# Side-chain preferences at the interface of a minibinder with a Haladaptatus DUF7344 protein

## The covered surface

The surface covered by the binder consisted of one face of a helix, the acidic loop leading into it, and a neighbouring patch of arginines. It belonged to a DUF7344 domain-containing protein from Haladaptatus, and the sequence used may represent a single domain of that protein. All structures and binding outcomes described here were computed, not measured.

Target sequence: MNDSEKRLDNIETVRNHPEEAYEPTLSSETIARVLKNQRRETICRVLANGSNVTTLDELVDTLVELEANATEAEIEPDRESLSIQLHHVHLPLLEDIGLIAYENRCGTVRYWGHSKIEKHLD

Starting minibinder, 65 residues: SEEAERILYEVYNYYKEKFKDNPKVLKYLDREKRELLKLLREGAFKDYEEFMLFLFAIMKFIERQ

In silico complex, binder last:
């Protein structure tokens, strides 16, 4: 009974999201490091609350808007520098831990999710 | 790296003095310096070129202010 349900769950998950079906184990230290950076935490929150597929450009647009709203009368973050930061630092790190797939050529970001990361966002 | 941190502080101090009478630019500069310093200390940049690319983008933006 339990073995059959386990096998069925694995088969369905593998067909839809192979990487997500084998959710990597993340230590509490890794989760803390991922979420310690304010921009990286915001990226995770945006991805968890949005579509499973987005783009680098859409993420940058969202971050500029959110940061502009949070910092009254201050200069908005620079789109070019933010795009560079996401492309070279944040998105590769999130891909390395299995949270997303980042297709550099077209800028596509596919969100797989991770139960322990999402638990820490709330 | 220690060299990257020294360059960051040199660039920051240059613009801090240049824009000392512009609190909006100073707040932006301080925020971006802190963010970049955090990234350097966690080893976030693959190499020096990536760090310089980001730093140059910030400098270019500040010069437009």
């Amino acid at each position: 009974m339990n073995d059959s349900e386990k096998r069925l769950d694995n088969i369905e998950t593998v067909r839809n999201h192979p990487e997500e079906a084998y959710e990597p184990t993340l230590s509490s230290e890794t989760i803390a490091r991922v979420l310690k950076n304010q921009r990286r935490e915001t990226i995770c929150r945006v991805l968890a609350n949005g579509s499973n597929v987005t783009t680098l450009d859409e993420l940058v647009d969202t971050l500029v808007e959110l940061e502009a709203n949070a910092t009254e009368a201050e200069i908005e973050p620079d789109r070019e520098s933010l795009s560079i930061q996401l492309h070279h630092v944040h998105l590769p790190l999130l891909e390395d831990i299995g949270l997303i797939a980042y297709e550099n050529r077209c800028g596509t970001v596919r969100y797989w999710g991770h139960s322990k990361i999402e638990k820490h966002l709330d | 790296s220690e060299e990257a941190e020294r360059i960051l502080y040199e660039v920051y101090n240059y613009y801090k003095e240049k824009f000392k009478d512009n609190p909006k630019v100073l707040k932006y500069l301080d925020r971006e310096k802190r963010e970049l310093l955090k990234l350097l200390r966690e080893g976030a940049f693959k190499d020096y070129e990536e760090f310089m690319l980001f730093l140059f983008a910030i400098m270019k933006f500040i010069e437009r202010q």

In the starting model, the binder's second helix ran from Ile75, a hydrophobic residue in the target's acidic loop, to target Asn37, Arg39 and Arg40. Its third helix lay along the target helix that carries Glu80, Ser81, Ile84, Gln85 and His88. Each variant was made from the running best, initially this design, and compared with it.

## The loop around target Ile75 and the adjoining helix

Val25Leu + Tyr28Val, both in the binder's second helix, ranked worse than the starting design. Binder Tyr28 had rested against target Ile75, which Val25 only grazed, and the variant could not be placed reliably on the target. A short, branched valine may have failed to cover the surface reached by the aromatic ring, although the effects of the two mutations could not be separated.

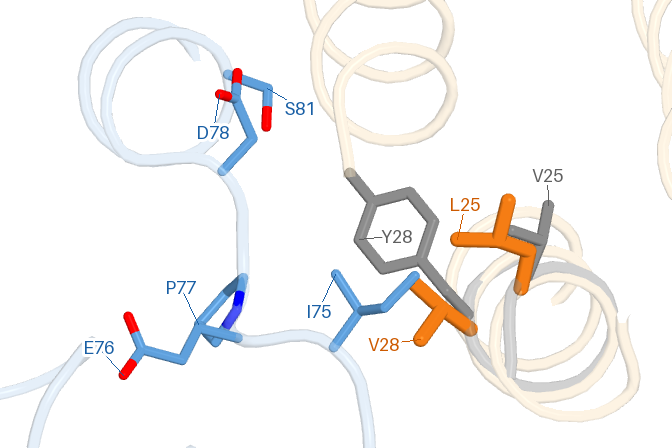
Val25Leu + Tyr28Val is laid onto the earlier pose beside target Ile75 to Asp78 and Ser81, with old side chains in gray, new ones in orange and target residues in blue. Here and below, any dashes link polar atoms that lie close in one sampled model; a bond that most other predictions lack is treated as absent in the text.

Tyr28Glu, made alone, scored below the starting design. The ring that had covered target Ile75 was gone, and no dependable binding arrangement emerged. Glutamate is a poor partner for isoleucine and would bring negative charge toward target Glu74, Glu76 and Asp78, so both lost packing and repulsion were plausible causes.

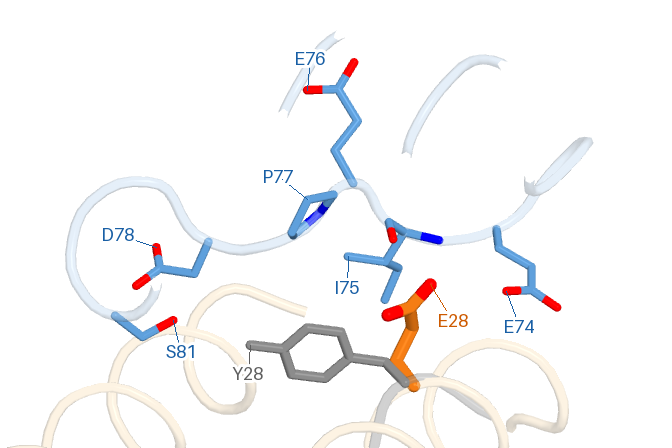
Tyr28Glu is superimposed on the earlier pose, with target Glu74 to Asp78 and Ser81.

With Phe54Met + Phe61Trp in the third helix, predicted affinity was lower. Binder Phe54 had lain across target Ser81, Ile84 and Gln85, and Phe61 against target Ile75 and Asp78. The variant's position was too uncertain for new contacts to be assigned. Either the flexible methionine or the larger indole might have fitted less well than the phenyl ring it replaced.

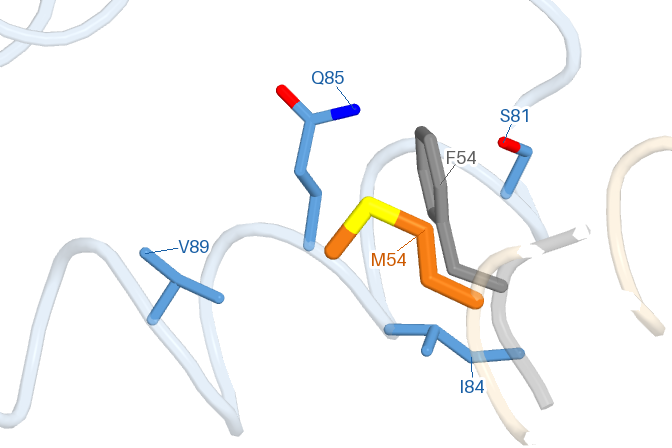
Phe54Met is shown with target Ser81, Ile84, Gln85 and Val89.

Ile58Arg, in the same helix, ranked worse, leaving the starting design as the running best. The isoleucine had made only marginal contact with target Ser81, yet its replacement left the complex poorly defined. A long, charged side chain was perhaps difficult to accommodate in a space suited to a compact hydrocarbon.

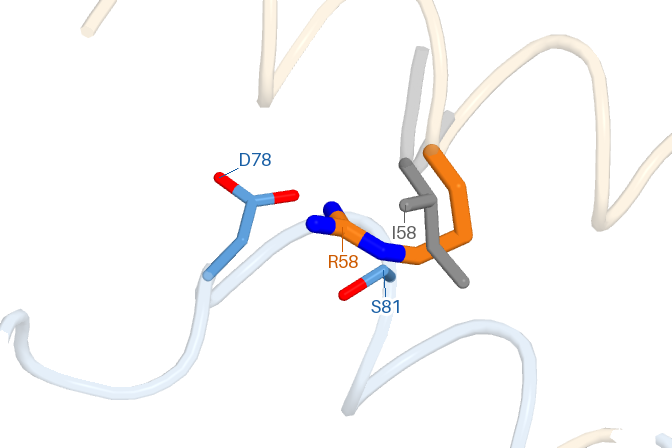
Ile58Arg is laid onto the earlier pose near target Asp78 and Ser81.

## The target helix from Ser81 to Val89 and its flanks

Lys27Ala + Glu50Met, in the second and third helices respectively, scored far above the starting design and became the running best. Binder Ala27 kept the lysine's contact with target Glu74. Met50 lay against target His88 as the glutamate had, but without its hydrogen bond. Nearby, binder Phe54 exchanged its contact with target Ser81 for His88 and Val89, while binder Phe45 lost its hold on Val89.

The glutamate's hydrogen bond was evidently dispensable, possibly because it did not repay the cost of drawing a carboxylate partly out of water. Alanine might also have helped by favoring the helix, and neither mutation could be credited alone.

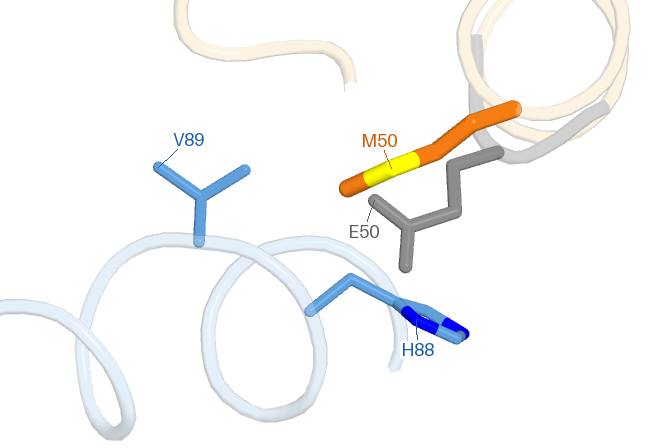
Glu50Met is shown beside target His88 and Val89.

Glu35Lys + Leu39Met, in the second helix, ranked about level with the running best and was not retained. Binder Glu35 had formed a hydrogen bond with target Asn37, and Leu39 had leaned on target Gln85. Neither replacement made a persistent contact, and the binder adopted a different pose. The unchanged ranking therefore said little about what these residues contributed in the original arrangement.

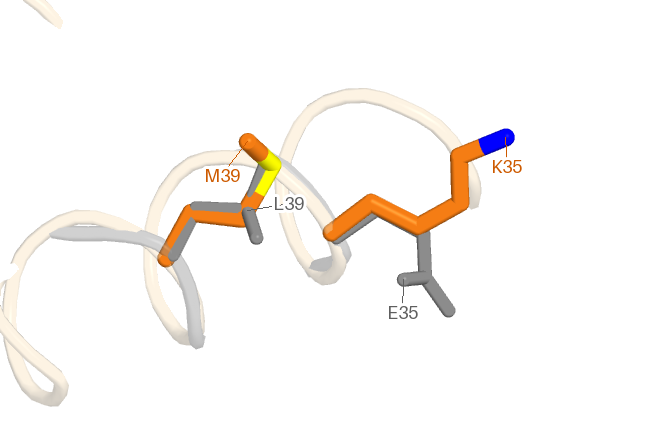
Glu35Lys + Leu39Met is shown with the old binder laid onto the new pose and no target residue close enough to be drawn.

The third-helix mutation Ile58Leu gave a higher predicted affinity and was carried forward. Both isomers merely brushed target Ser81, so the contacts did not explain the gain. Leucine branches farther from the backbone and is generally more favorable in a helix. It may have steadied the binder while preserving the nonpolar character that arginine had removed.

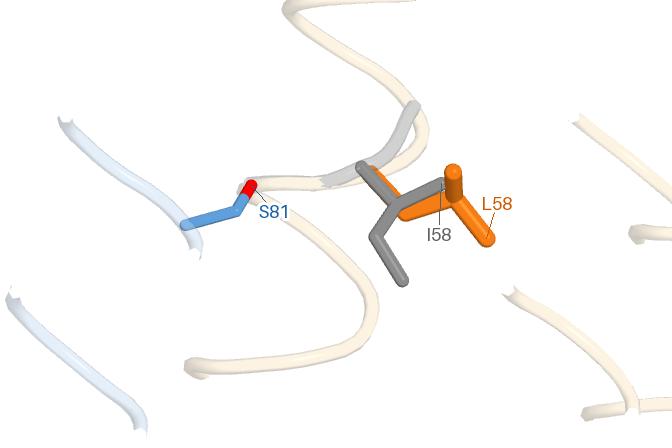
Ile58Leu is shown next to target Ser81.

Tyr28Arg, in the second helix, ranked far worse than the running best. In that design the tyrosine both covered target Ile75 and formed a hydrogen bond to the backbone of target Asp78, whereas arginine only skimmed Glu76 and Asp78. The binder shifted, its Lys24 and Val25 left Ile75, and its Glu32 lost a salt bridge to target Arg39. New links from binder Glu32 to target Ser81, and from binder Glu35 to target Arg39 and Gln85, did not compensate. Since neither charge had succeeded at position 28, the acidic loop appeared to favor the shape and hydroxyl of tyrosine over simple charge complementarity.

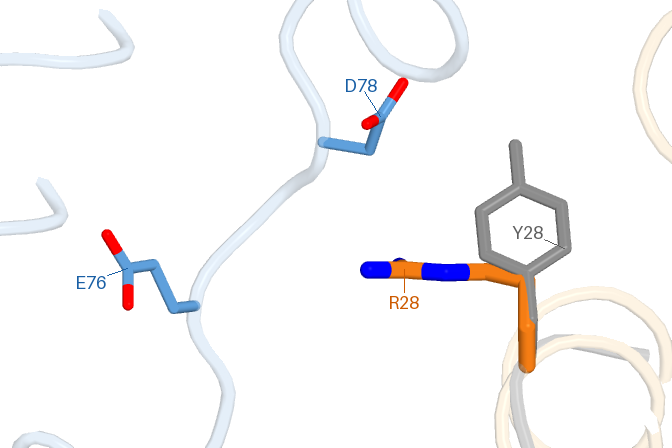
Tyr28Arg is shown near target Glu76 and Asp78, with the old binder laid onto the new pose.

Met50Ser, in the third helix, scored above the running best and replaced it. Serine maintained contact with target His88 despite its small size. Elsewhere, binder Lys24 traded its packing against target Ile75 for a hydrogen bond between their backbones and a contact with target Ala73, and binder Tyr28 reached target Pro77. Packing was lost between binder Ala44 and target Val89, and between binder Leu53 and target His88. Position 50 thus did not require a large hydrophobic group, and a small neutral one may have let the rest of the binder settle more favorably.

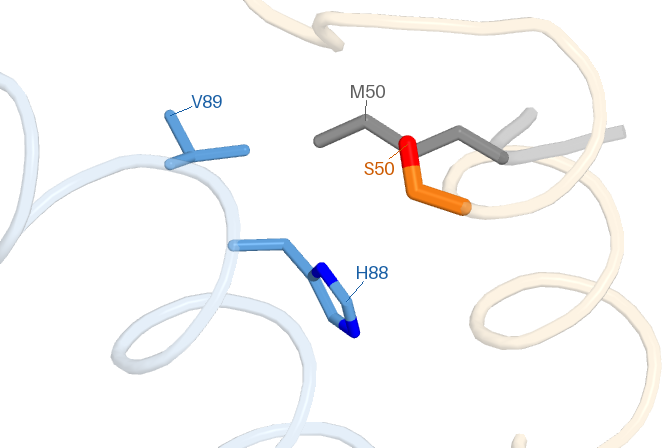
Met50Ser is shown with target His88 and Val89.

For Ala57Glu + Leu58Phe, adjacent mutations in the third helix, predicted affinity was far lower. Binder Ala57 had sat closely against target Glu80 and Ser81, with Leu58 at the fringe of Ser81, and the variant yielded no trustworthy placement. Added bulk could have held the helices apart, and the new glutamate could have been repelled by target Glu80, but their shares in the loss remained unknown.

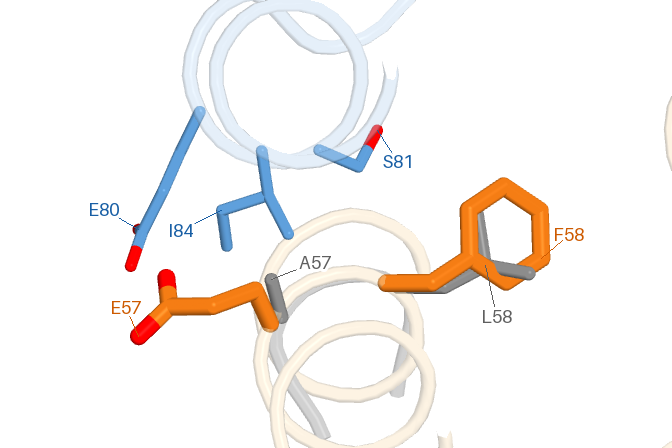
Ala57Glu + Leu58Phe is superimposed on the earlier pose, with target Glu80, Ser81 and Ile84.

Phe54Arg, in the middle of the third helix, ranked better and was kept. The phenylalanine had packed against target Ser81, Ile84 and Gln85. Arginine preserved the packing with Ser81 and Ile84 and formed hydrogen bonds to Ser81 and Gln85, although it came near the like charge of target Arg39. Binder Glu35 also gained packing and a hydrogen bond with Gln85, while binder Lys24 returned to packing against Ile75 and the loop contacts acquired with Met50Ser disappeared.

Arginine combines a hydrocarbon stem with a tip that donates hydrogen bonds. This probably suited the partly polar site in a way that phenylalanine and methionine could not, and by enough to outweigh the nearby positive charge.

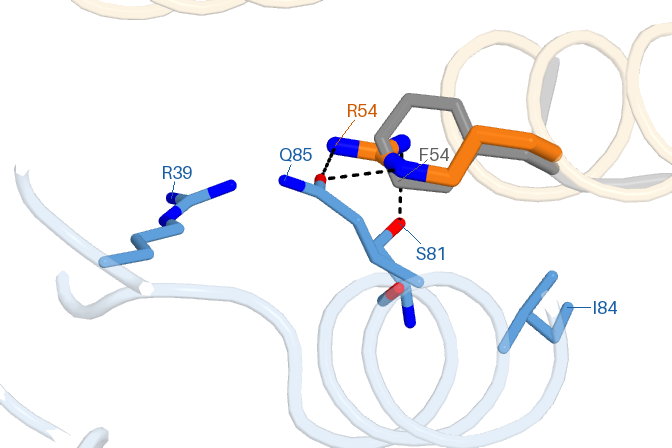
Phe54Arg is shown among target Arg39, Ser81, Ile84 and Gln85.

At the neighbouring binder position, Leu53Tyr left predicted affinity essentially unchanged, and leucine was retained. Each side chain made only glancing contact with target Ile84 and His88, consistent with a peripheral position that had room for a ring but gained nothing from it.

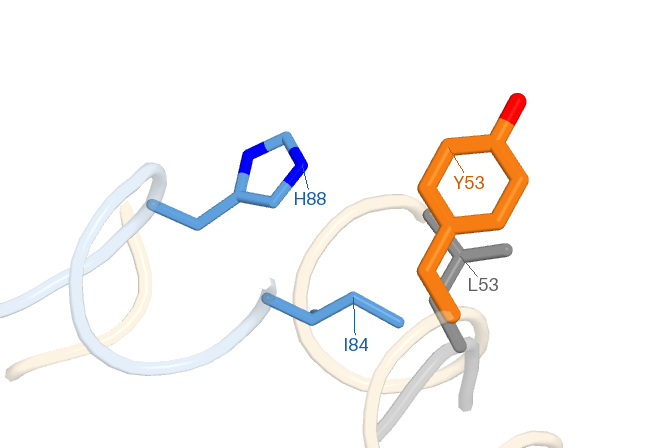
Leu53Tyr is shown beside target Ile84 and His88.

## The arginine patch and the margins of the site

Leu39Val + Phe61Tyr, spanning the second and third helices, scored far below the running best. Binder Leu39 had met target Gln85, and Phe61 had rested on target Ile75 and Asp78, but the variant's binding mode was unresolved. Valine has less reach and a lower helix propensity than leucine, while the added hydroxyl may have been awkward against the loop. Both variants that altered Phe61 had fared poorly, though each carried a second mutation.

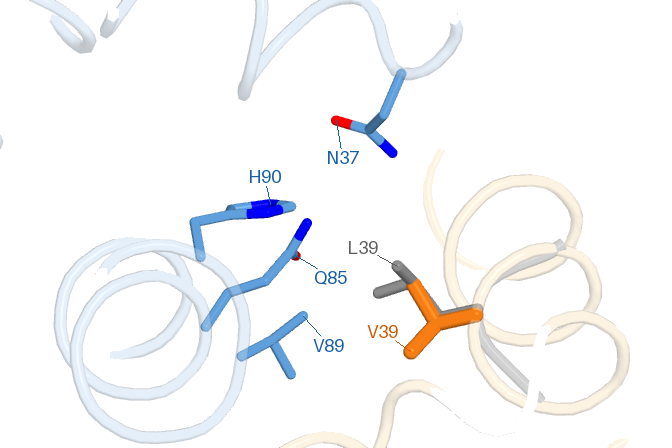
Leu39Val is laid onto the earlier pose, with target Asn37, Gln85, Val89 and His90.

Glu42Asp + Phe45Trp, at the end of the second helix and in the following loop, ranked far worse. Binder Glu42 had formed a salt bridge with target Arg40, and Phe45 again lay against target Val89 in the running best. No reliable complex was obtained for the variant. Although charge and aromaticity were conserved, aspartate may have been too short for the salt bridge, or tryptophan too large for its site.

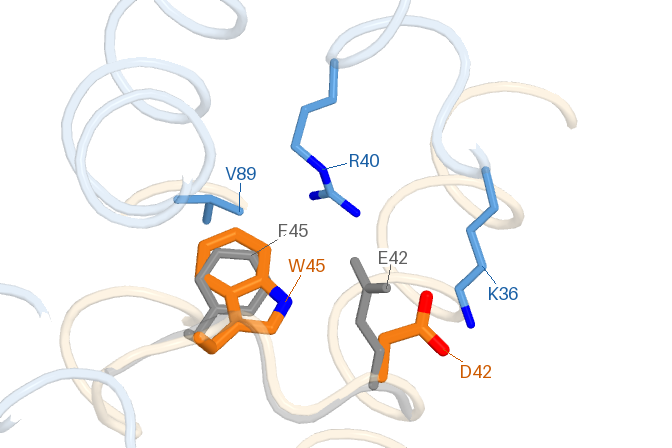
Glu42Asp + Phe45Trp is superimposed on the earlier pose near target Lys36, Arg40 and Val89.

Arg31Met, in the second helix, gave a far lower predicted affinity. The arginine had only a slight contact with target Ile75, and methionine made no lasting contact at all. The pose nevertheless shifted, and binder Arg54 lost its hydrogen bonds to target Ser81 and Gln85. This suggested that Arg31 supported the binding geometry indirectly.

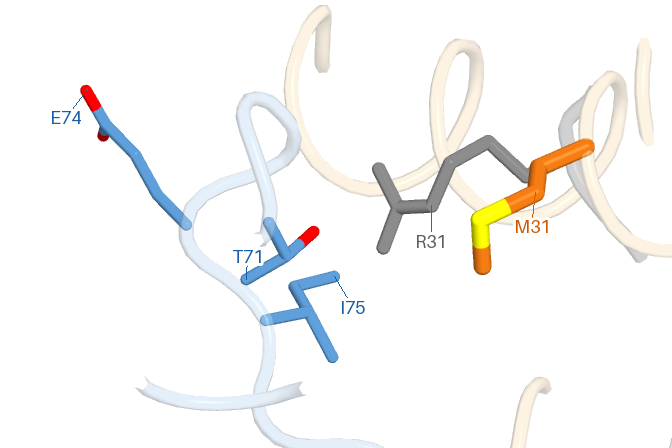
Arg31Met is shown with target Thr71, Glu74 and Ile75.

Arg31Phe, at the same position, scored far below the running best. The light contact with target Ile75 gave way to a complex too uncertain to interpret. The failure of both hydrophobic replacements pointed to a need for polarity or positive charge near the acidic loop, but the direct contacts did not account for so large an effect.

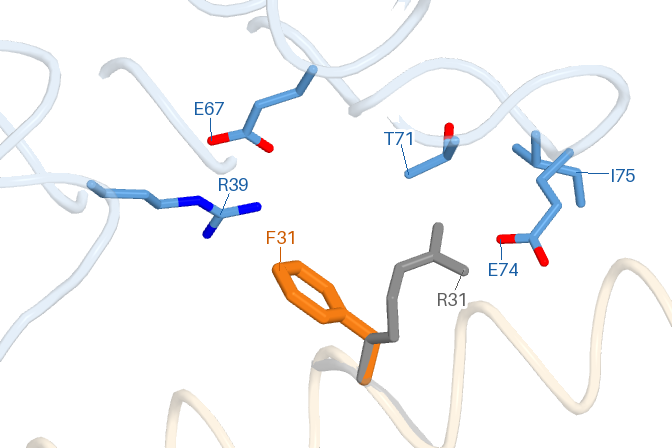
Arg31Phe is laid onto the earlier pose, with target Arg39, Glu67, Thr71, Glu74 and Ile75.

## The interface as a whole

The best design overall carried Lys27Ala + Glu50Ser + Phe54Arg + Ile58Leu. It ranked far better than the starting design, and its interface was predicted with confidence.

Final sequence: SEEAERILYEVYNYYKEKFKDNPKVLAYLDREKRELLKLLREGAFKDYESFMLRLFALMKFIERQ

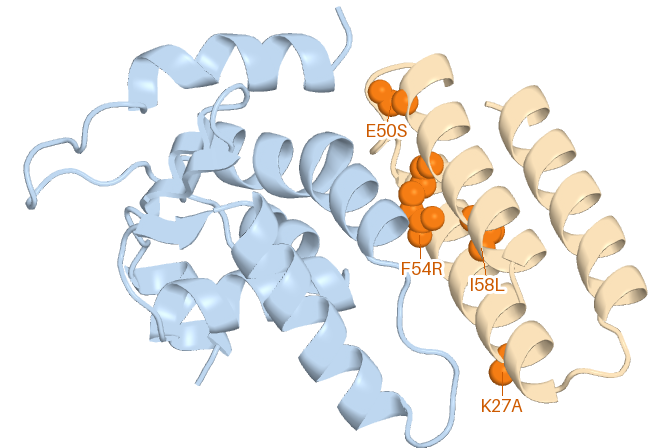
The final complex is shown with the target in pale blue, the binder in pale orange and the side chains that differ from the start as orange spheres.

Along the target helix, the predictions favored a small neutral residue at binder position 50, where serine ultimately formed a hydrogen bond to target His88. They also favored arginine at 54, packing against target Ile84 while bonding to Ser81 and Gln85, and compact nonpolar residues at 57 and 58, namely alanine and leucine. Around target Ile75, the preferred design kept binder Lys24, Tyr28 and Phe61, with the clearest evidence for tyrosine, and retained Arg31 nearby.

Salt bridges joined binder Glu32, Glu42 and Lys60 to target Arg39, Arg40 and Glu80, respectively. Binder Glu35 bonded to target Asn37 and Gln85, while binder Leu39 and Phe45 covered Gln85 and Val89, although none of these residues was tested alone. The predictions disfavored either charge at position 28, hydrophobic replacements at 31 and arginine at 58. With less certainty, because the mutations came in pairs, they also argued against added bulk or negative charge at 57 and 58, shorter side chains at 39 and 42, and larger aromatic residues at 45 and 61.